Side-chain requirements for a nanobody against a DUF3067 protein

An arginine projecting from a strand distinguished the binding site on the target, a DUF3067 domain-containing protein from Cyanobacteriota. The starting nanobody met it with two acidic side chains and an aromatic ring. All structures and binding changes described here were computational predictions rather than observations.

Target sequence: MTGQELRQMLIDKWGHSYDVQLRRSQGKIFLQVMWKYLEQASFPMTEDEYQAHLDTIANYLHALGGTMQVQTFITQTRDRPRLGKAVSIPLDLGERASEWIL

Starting nanobody: AVQLQASGGGFVQPGGSLRLSCAASGFTVSNYDMNWFRQAPGKEREFVSEIIWITGTKYYADSVKGRFTISRDNSKNTVYLQMNSLRAEDTATYYCAKSEFYAGSNEFTYYWGQGTQVTVSS

Residues were numbered sequentially along each chain, without an antibody scheme. Each step was compared with the parent, the best design up to that point.

In the starting binder, aspartate 33 to asparagine in CDR1 greatly reduced predicted binding. Asp33 had formed a salt bridge with target Arg23, whereas the variant could not be placed reliably. Because the two side chains are similar in size, the negative charge was probably what mattered.

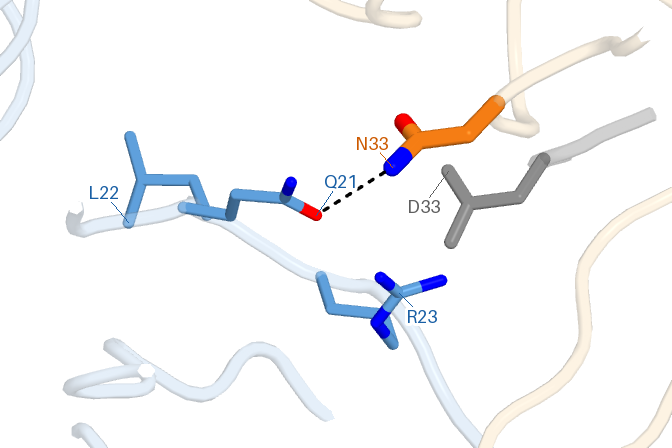
Aspartate 33 to asparagine, with the old side chain gray, the new one orange, and target Gln21, Leu22 and Arg23 blue. Throughout, dashed lines are the polar contacts of just the one model drawn; some don't hold up in repeat predictions, and the text doesn't count them.

Applied together, isoleucine 54 to leucine in CDR2, with tyrosine 102 to aspartate and threonine 109 to isoleucine in CDR3, were predicted to benefit binding. Leu54 kept the hydrophobic contacts with target Leu22, Tyr60 and Trp100. Tyr102 had rested against target Gln26, while Asp102 only grazed it and Ser25. Neither residue at 109 made lasting contact. The contacts did not explain the gain, and no single substitution could be credited. All three were carried forward.

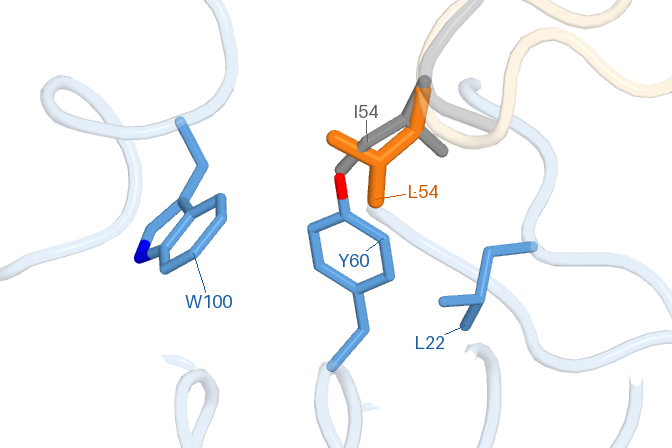
Isoleucine 54 to leucine, with target Leu22, Tyr60 and Trp100.

Under isoleucine 52 to methionine in CDR2, computed affinity went down. The longer chain still met target Gln21 and also reached Arg23, but binder Thr55 and Thr57 lost their hydrogen bonds to Gln21. New contacts with target Met45, His53 and Thr56 apparently did not compensate, and the parent was retained.

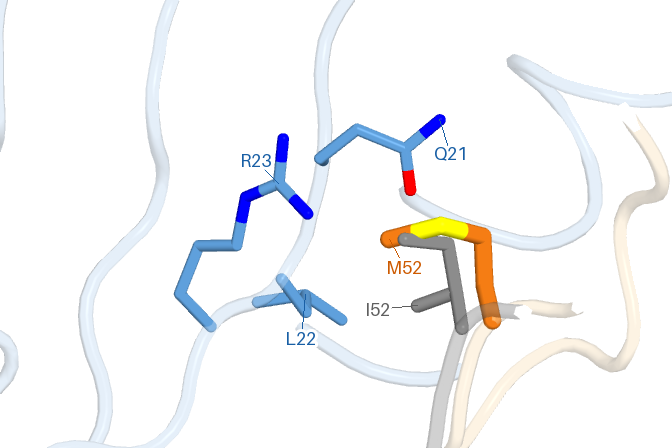
Isoleucine 52 to methionine, with target Gln21, Leu22 and Arg23.

When the binder took on isoleucine 52 to methionine, tryptophan 53 to glutamine and phenylalanine 108 to glutamate, its modelled engagement was impaired. In CDR2, Met52 again reached target Arg23, while Gln53 kept little of the tryptophan's contact. In CDR3, Glu108 replaced ring packing against Arg23 with a salt bridge, but binder Glu50 lost its own bridge to that arginine. One ion pair may simply have displaced another, although the three effects could not be separated.

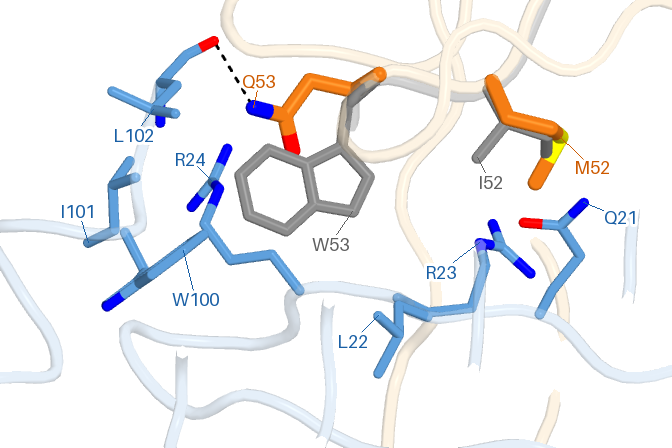
Tryptophan 53 to glutamine and isoleucine 52 to methionine, near target Gln21 to Arg24 and Trp100 to Leu102.

On its own, tryptophan 53 to glutamine greatly boosted predicted binding, giving a new parent. Trp53 had hydrogen-bonded to the backbone of target Leu22 and lain against Arg24 and Ile29, whereas Gln53 merely brushed Arg24. However, binder Leu54 exchanged target Tyr60 for Ile29, binder Tyr59 reached target Met45, and framework Lys65 formed a salt bridge with target Glu49. Removing the bulky indole may have let the nanobody settle more favorably. The preceding loss therefore seemed to stem from the accompanying substitutions.

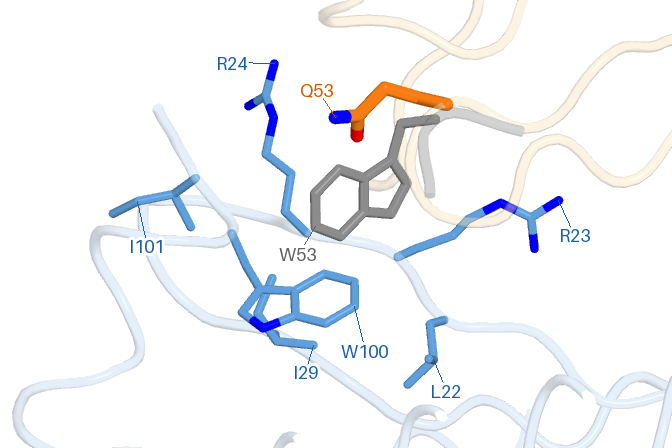
Tryptophan 53 to glutamine, with target Leu22, Arg24 and Ile29.

Applied to this parent, phenylalanine 101 to glutamine in CDR3 was predicted to be highly detrimental. Phe101 had nestled among target Arg23, Ser25, Phe30, Gln32 and Ser88, with its backbone hydrogen-bonded to Ser25. The variant gave no dependable binding orientation, suggesting that a flexible amide could not replace the broad nonpolar ring.

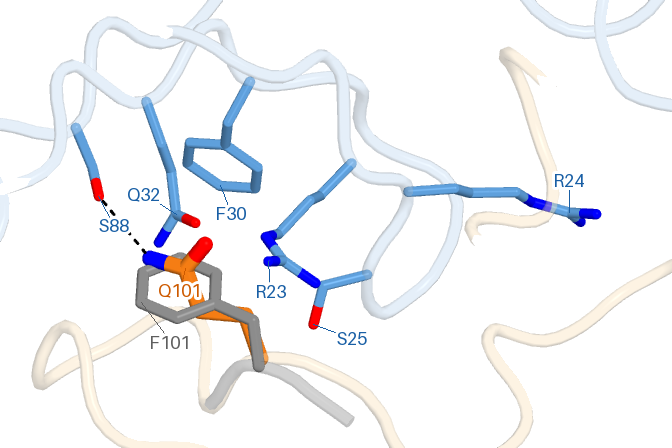
Phenylalanine 101 to glutamine, with target Arg23, Ser25, Phe30, Gln32 and Ser88.

Under glutamine 53 to serine, alanine 103 to valine and phenylalanine 108 to methionine, expected affinity fell sharply. Ser53 gained a hydrogen bond to target Arg24. In CDR3, Val103 still touched target Phe30 but lacked alanine's backbone bond to Ser25, and Met108 scarcely reached target Arg23, where the ring had covered Arg23, Met34 and Trp35. The CDR3 losses plausibly outweighed the new bond, though no substitution was isolated.

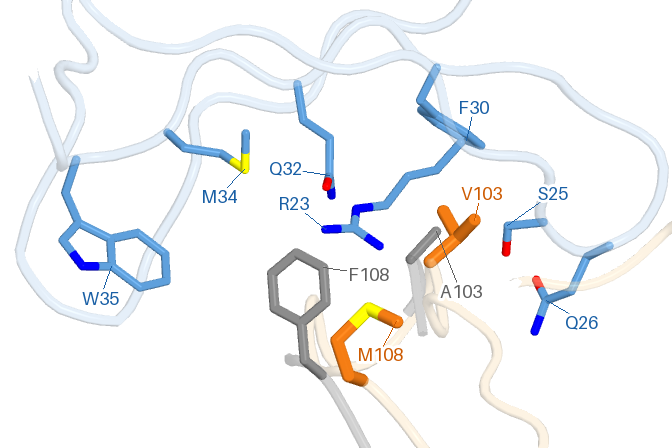
Phenylalanine 108 to methionine and alanine 103 to valine, with target Arg23, Ser25, Phe30, Met34 and Trp35.

With asparagine 31 to glutamate, phenylalanine 101 to methionine and phenylalanine 108 to leucine, modelled engagement was severely impaired. CDR1 position 31 lost its backbone hydrogen bond to target Arg24. Met101 no longer reached target Gln32 or Ser88, and Leu108 met only target Arg23. Hydrophobic side chains thus covered less than the rings had, although the CDR1 change may have shared the blame.

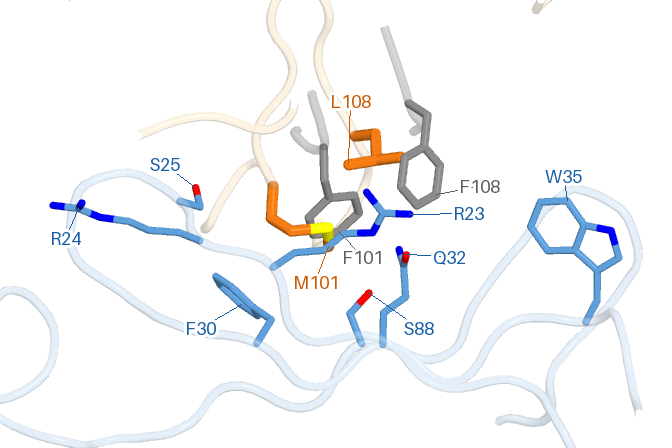
Phenylalanine 101 to methionine and phenylalanine 108 to leucine, with target Arg23, Phe30, Trp35 and Ser88.

In the same parent, phenylalanine 108 to glycine greatly reduced predicted binding. Removing the side chain abolished its packing with target Arg23, Met34 and Trp35. More distant contacts with target Met45 and Glu49 also disappeared, so the ring may have helped to orient the whole binder.

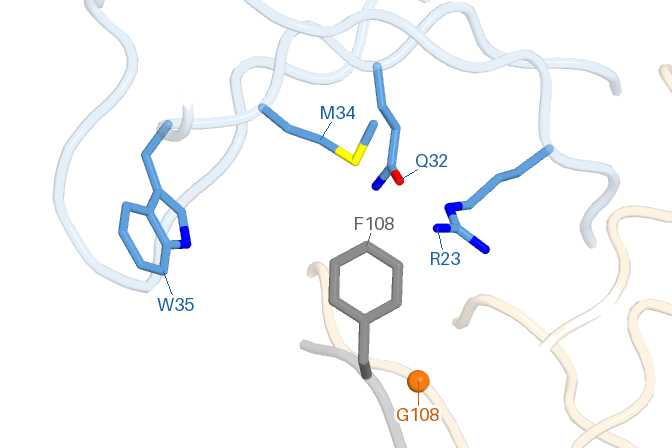
Phenylalanine 108 to glycine, with target Arg23, Gln32, Met34 and Trp35.

Threonine 55 to valine in CDR2 was predicted to be roughly neutral. Exchanging hydroxyl for methyl removed a hydrogen bond to target Gln21, kept contact with Leu22 and Tyr60, and added Ile57 on a target helix. Nonpolar packing seemed to offset the polar loss, and the parent stayed unchanged.

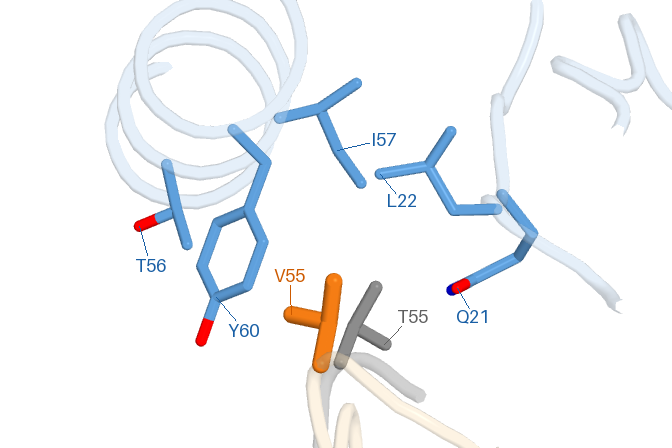
Threonine 55 to valine, with target Gln21, Leu22, Ile57 and Tyr60.

Under phenylalanine 108 to glutamine, computed affinity dropped steeply. Gln108 still lay against target Arg23 but missed Met34 and Trp35, and binder Glu107 lost its salt bridge to target Lys85. Reaching the arginine alone appeared insufficient.

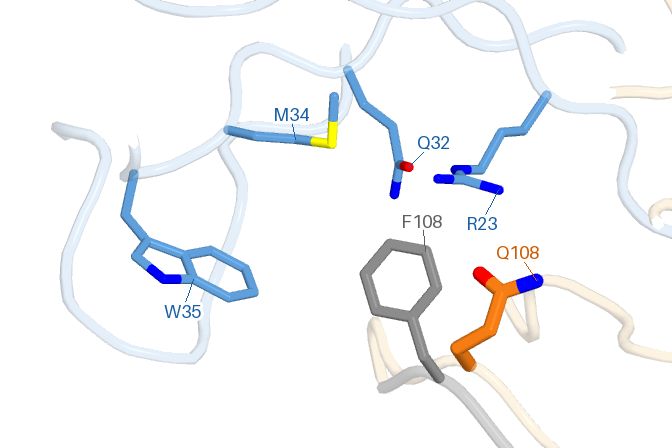
Phenylalanine 108 to glutamine, with target Arg23, Gln32, Met34 and Trp35.

When the binder took on serine 105 to arginine in CDR3, predicted engagement was largely preserved. Ser105 had bonded through its backbone to target Lys85, which Arg105 only skimmed. That bond seemed dispensable, and the added charge may have pointed into solvent. The substitution was not kept.

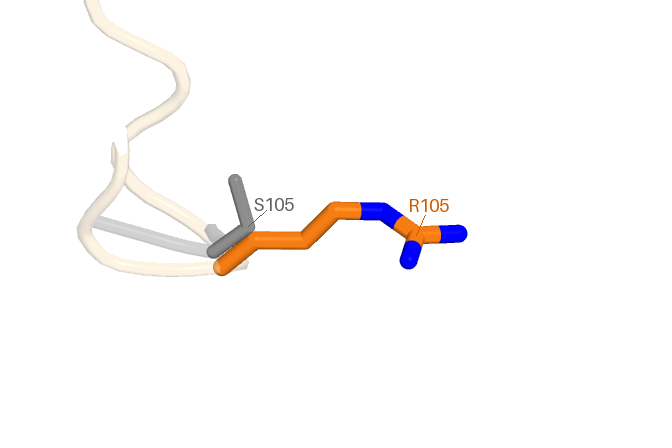
Serine 105 to arginine, with no target residue near enough to draw.

Alanine 103 to leucine reduced modelled binding. Leu103 touched target Gln26 as well as Phe30, but the backbone bond to Ser25 was lost, and binder Phe101 parted from target Phe30 and Ser88. The larger side chain probably crowded the neighboring ring.

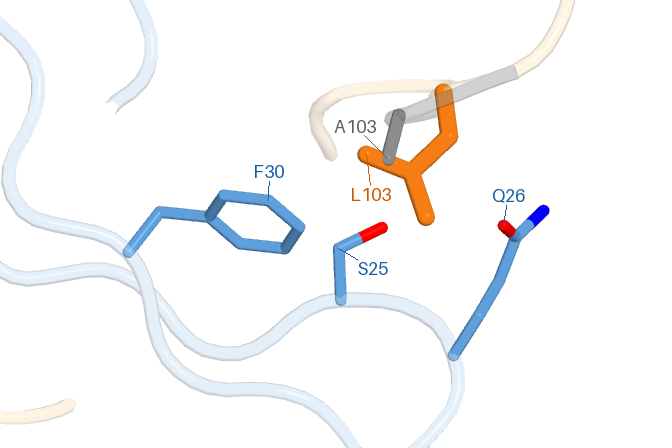
Alanine 103 to leucine, with target Ser25, Gln26 and Phe30.

Applied to the parent, phenylalanine 108 to asparagine was predicted to be strongly detrimental. The short amide hardly reached target Arg23 and made no contact with Met34 or Trp35. As with glutamine, the salt bridge to target Lys85 vanished, suggesting that the ring also supported adjacent binder Glu107.

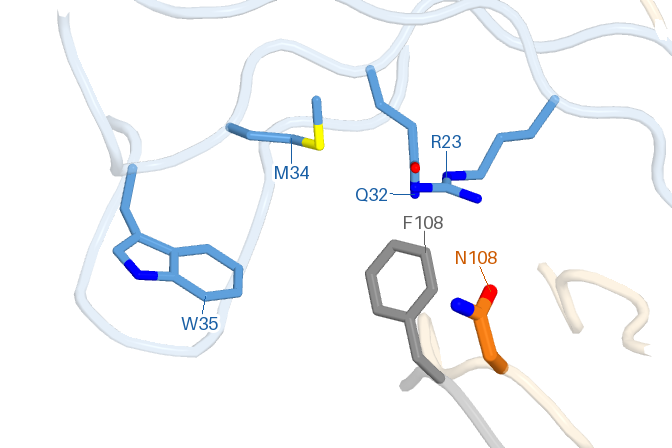
Phenylalanine 108 to asparagine, with target Arg23, Gln32, Met34 and Trp35.

Under phenylalanine 108 to serine, expected affinity went far down. Ser108 held no persistent contact, presumably being too small and polar for the surface the ring had covered. Salt bridges to target Glu49 and Lys85 were lost, and a new backbone bond from binder Leu54 to target Tyr60 apparently could not compensate.

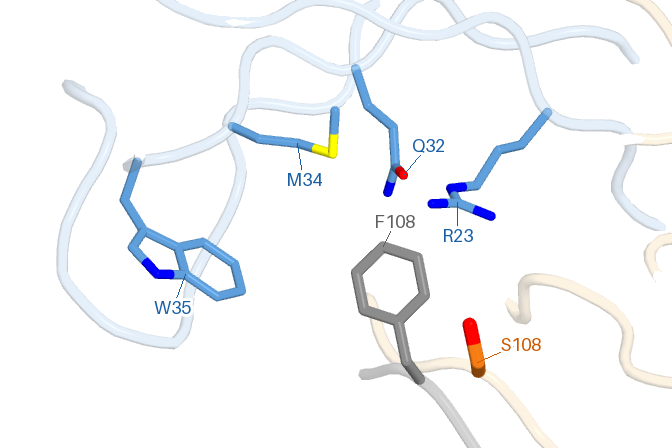
Phenylalanine 108 to serine, with target Arg23, Gln32, Met34 and Trp35.

When the binder took on phenylalanine 101 to histidine, predicted engagement was greatly impaired. His101 kept the backbone bond to target Ser25 but packed only against Phe30, and CDR2 lost hydrogen bonds from Thr57 to target Gln21 and from Tyr59 to target Asp19. A smaller, more polar ring seemed inadequate despite being aromatic.

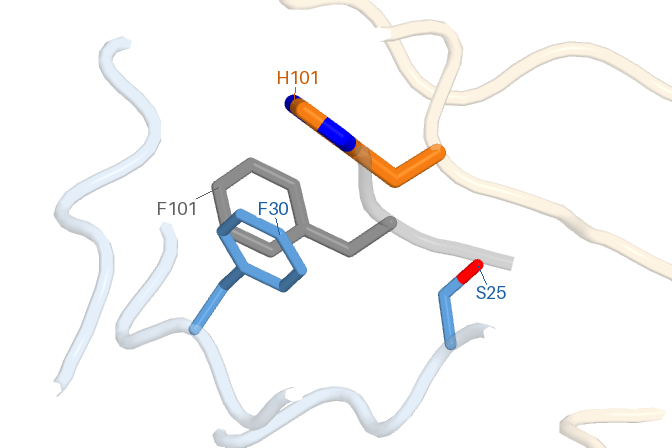
Phenylalanine 101 to histidine, with the old binder overlaid on the new pose beside target Ser25 and Phe30.

The best design overall combined tryptophan 53 to glutamine, isoleucine 54 to leucine, tyrosine 102 to aspartate and threonine 109 to isoleucine. It was predicted to bind far better than the starting nanobody, through a confidently modelled interface.

Final sequence: AVQLQASGGGFVQPGGSLRLSCAASGFTVSNYDMNWFRQAPGKEREFVSEIIQLTGTKYYADSVKGRFTISRDNSKNTVYLQMNSLRAEDTATYYCAKSEFDAGSNEFIYYWGQGTQVTVSS

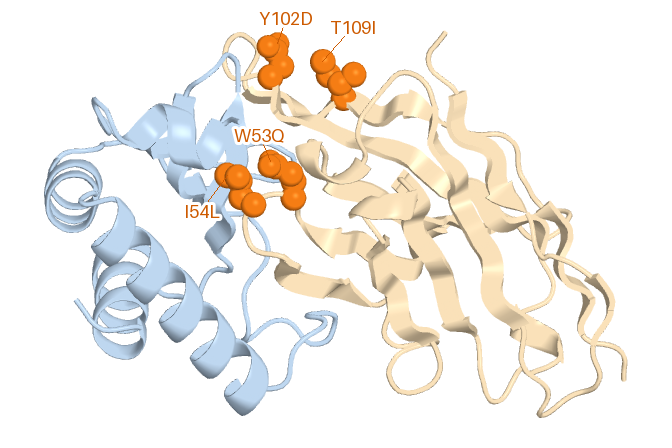
The final complex, with the target pale blue, the binder pale orange and the substituted side chains as orange spheres.

Taken together, the predictions favored a binder that surrounded target Arg23 with a negative charge from Asp33 and the rings of Phe101 and Phe108. The first ring extended to target Phe30, Gln32 and Ser88, and the second to Met34 and Trp35. Every design replacing either ring fared worse, although the methionine, leucine and glutamate replacements were tested only in combinations.

Around this core, the predictions favored a small Ala103, Ile52 over methionine, and glutamine over bulky tryptophan at 53. In the preferred arrangement, binder Leu54 met target Leu22 and Ile29, while binder Thr57 and Tyr59 hydrogen-bonded to target Gln21. Valine at binder position 55 and arginine at 105 were tolerated. The changes to avoid were neutralizing Asp33, giving up either phenylalanine, and lengthening side chains at 52 or 103, where added contacts came at the expense of existing ones.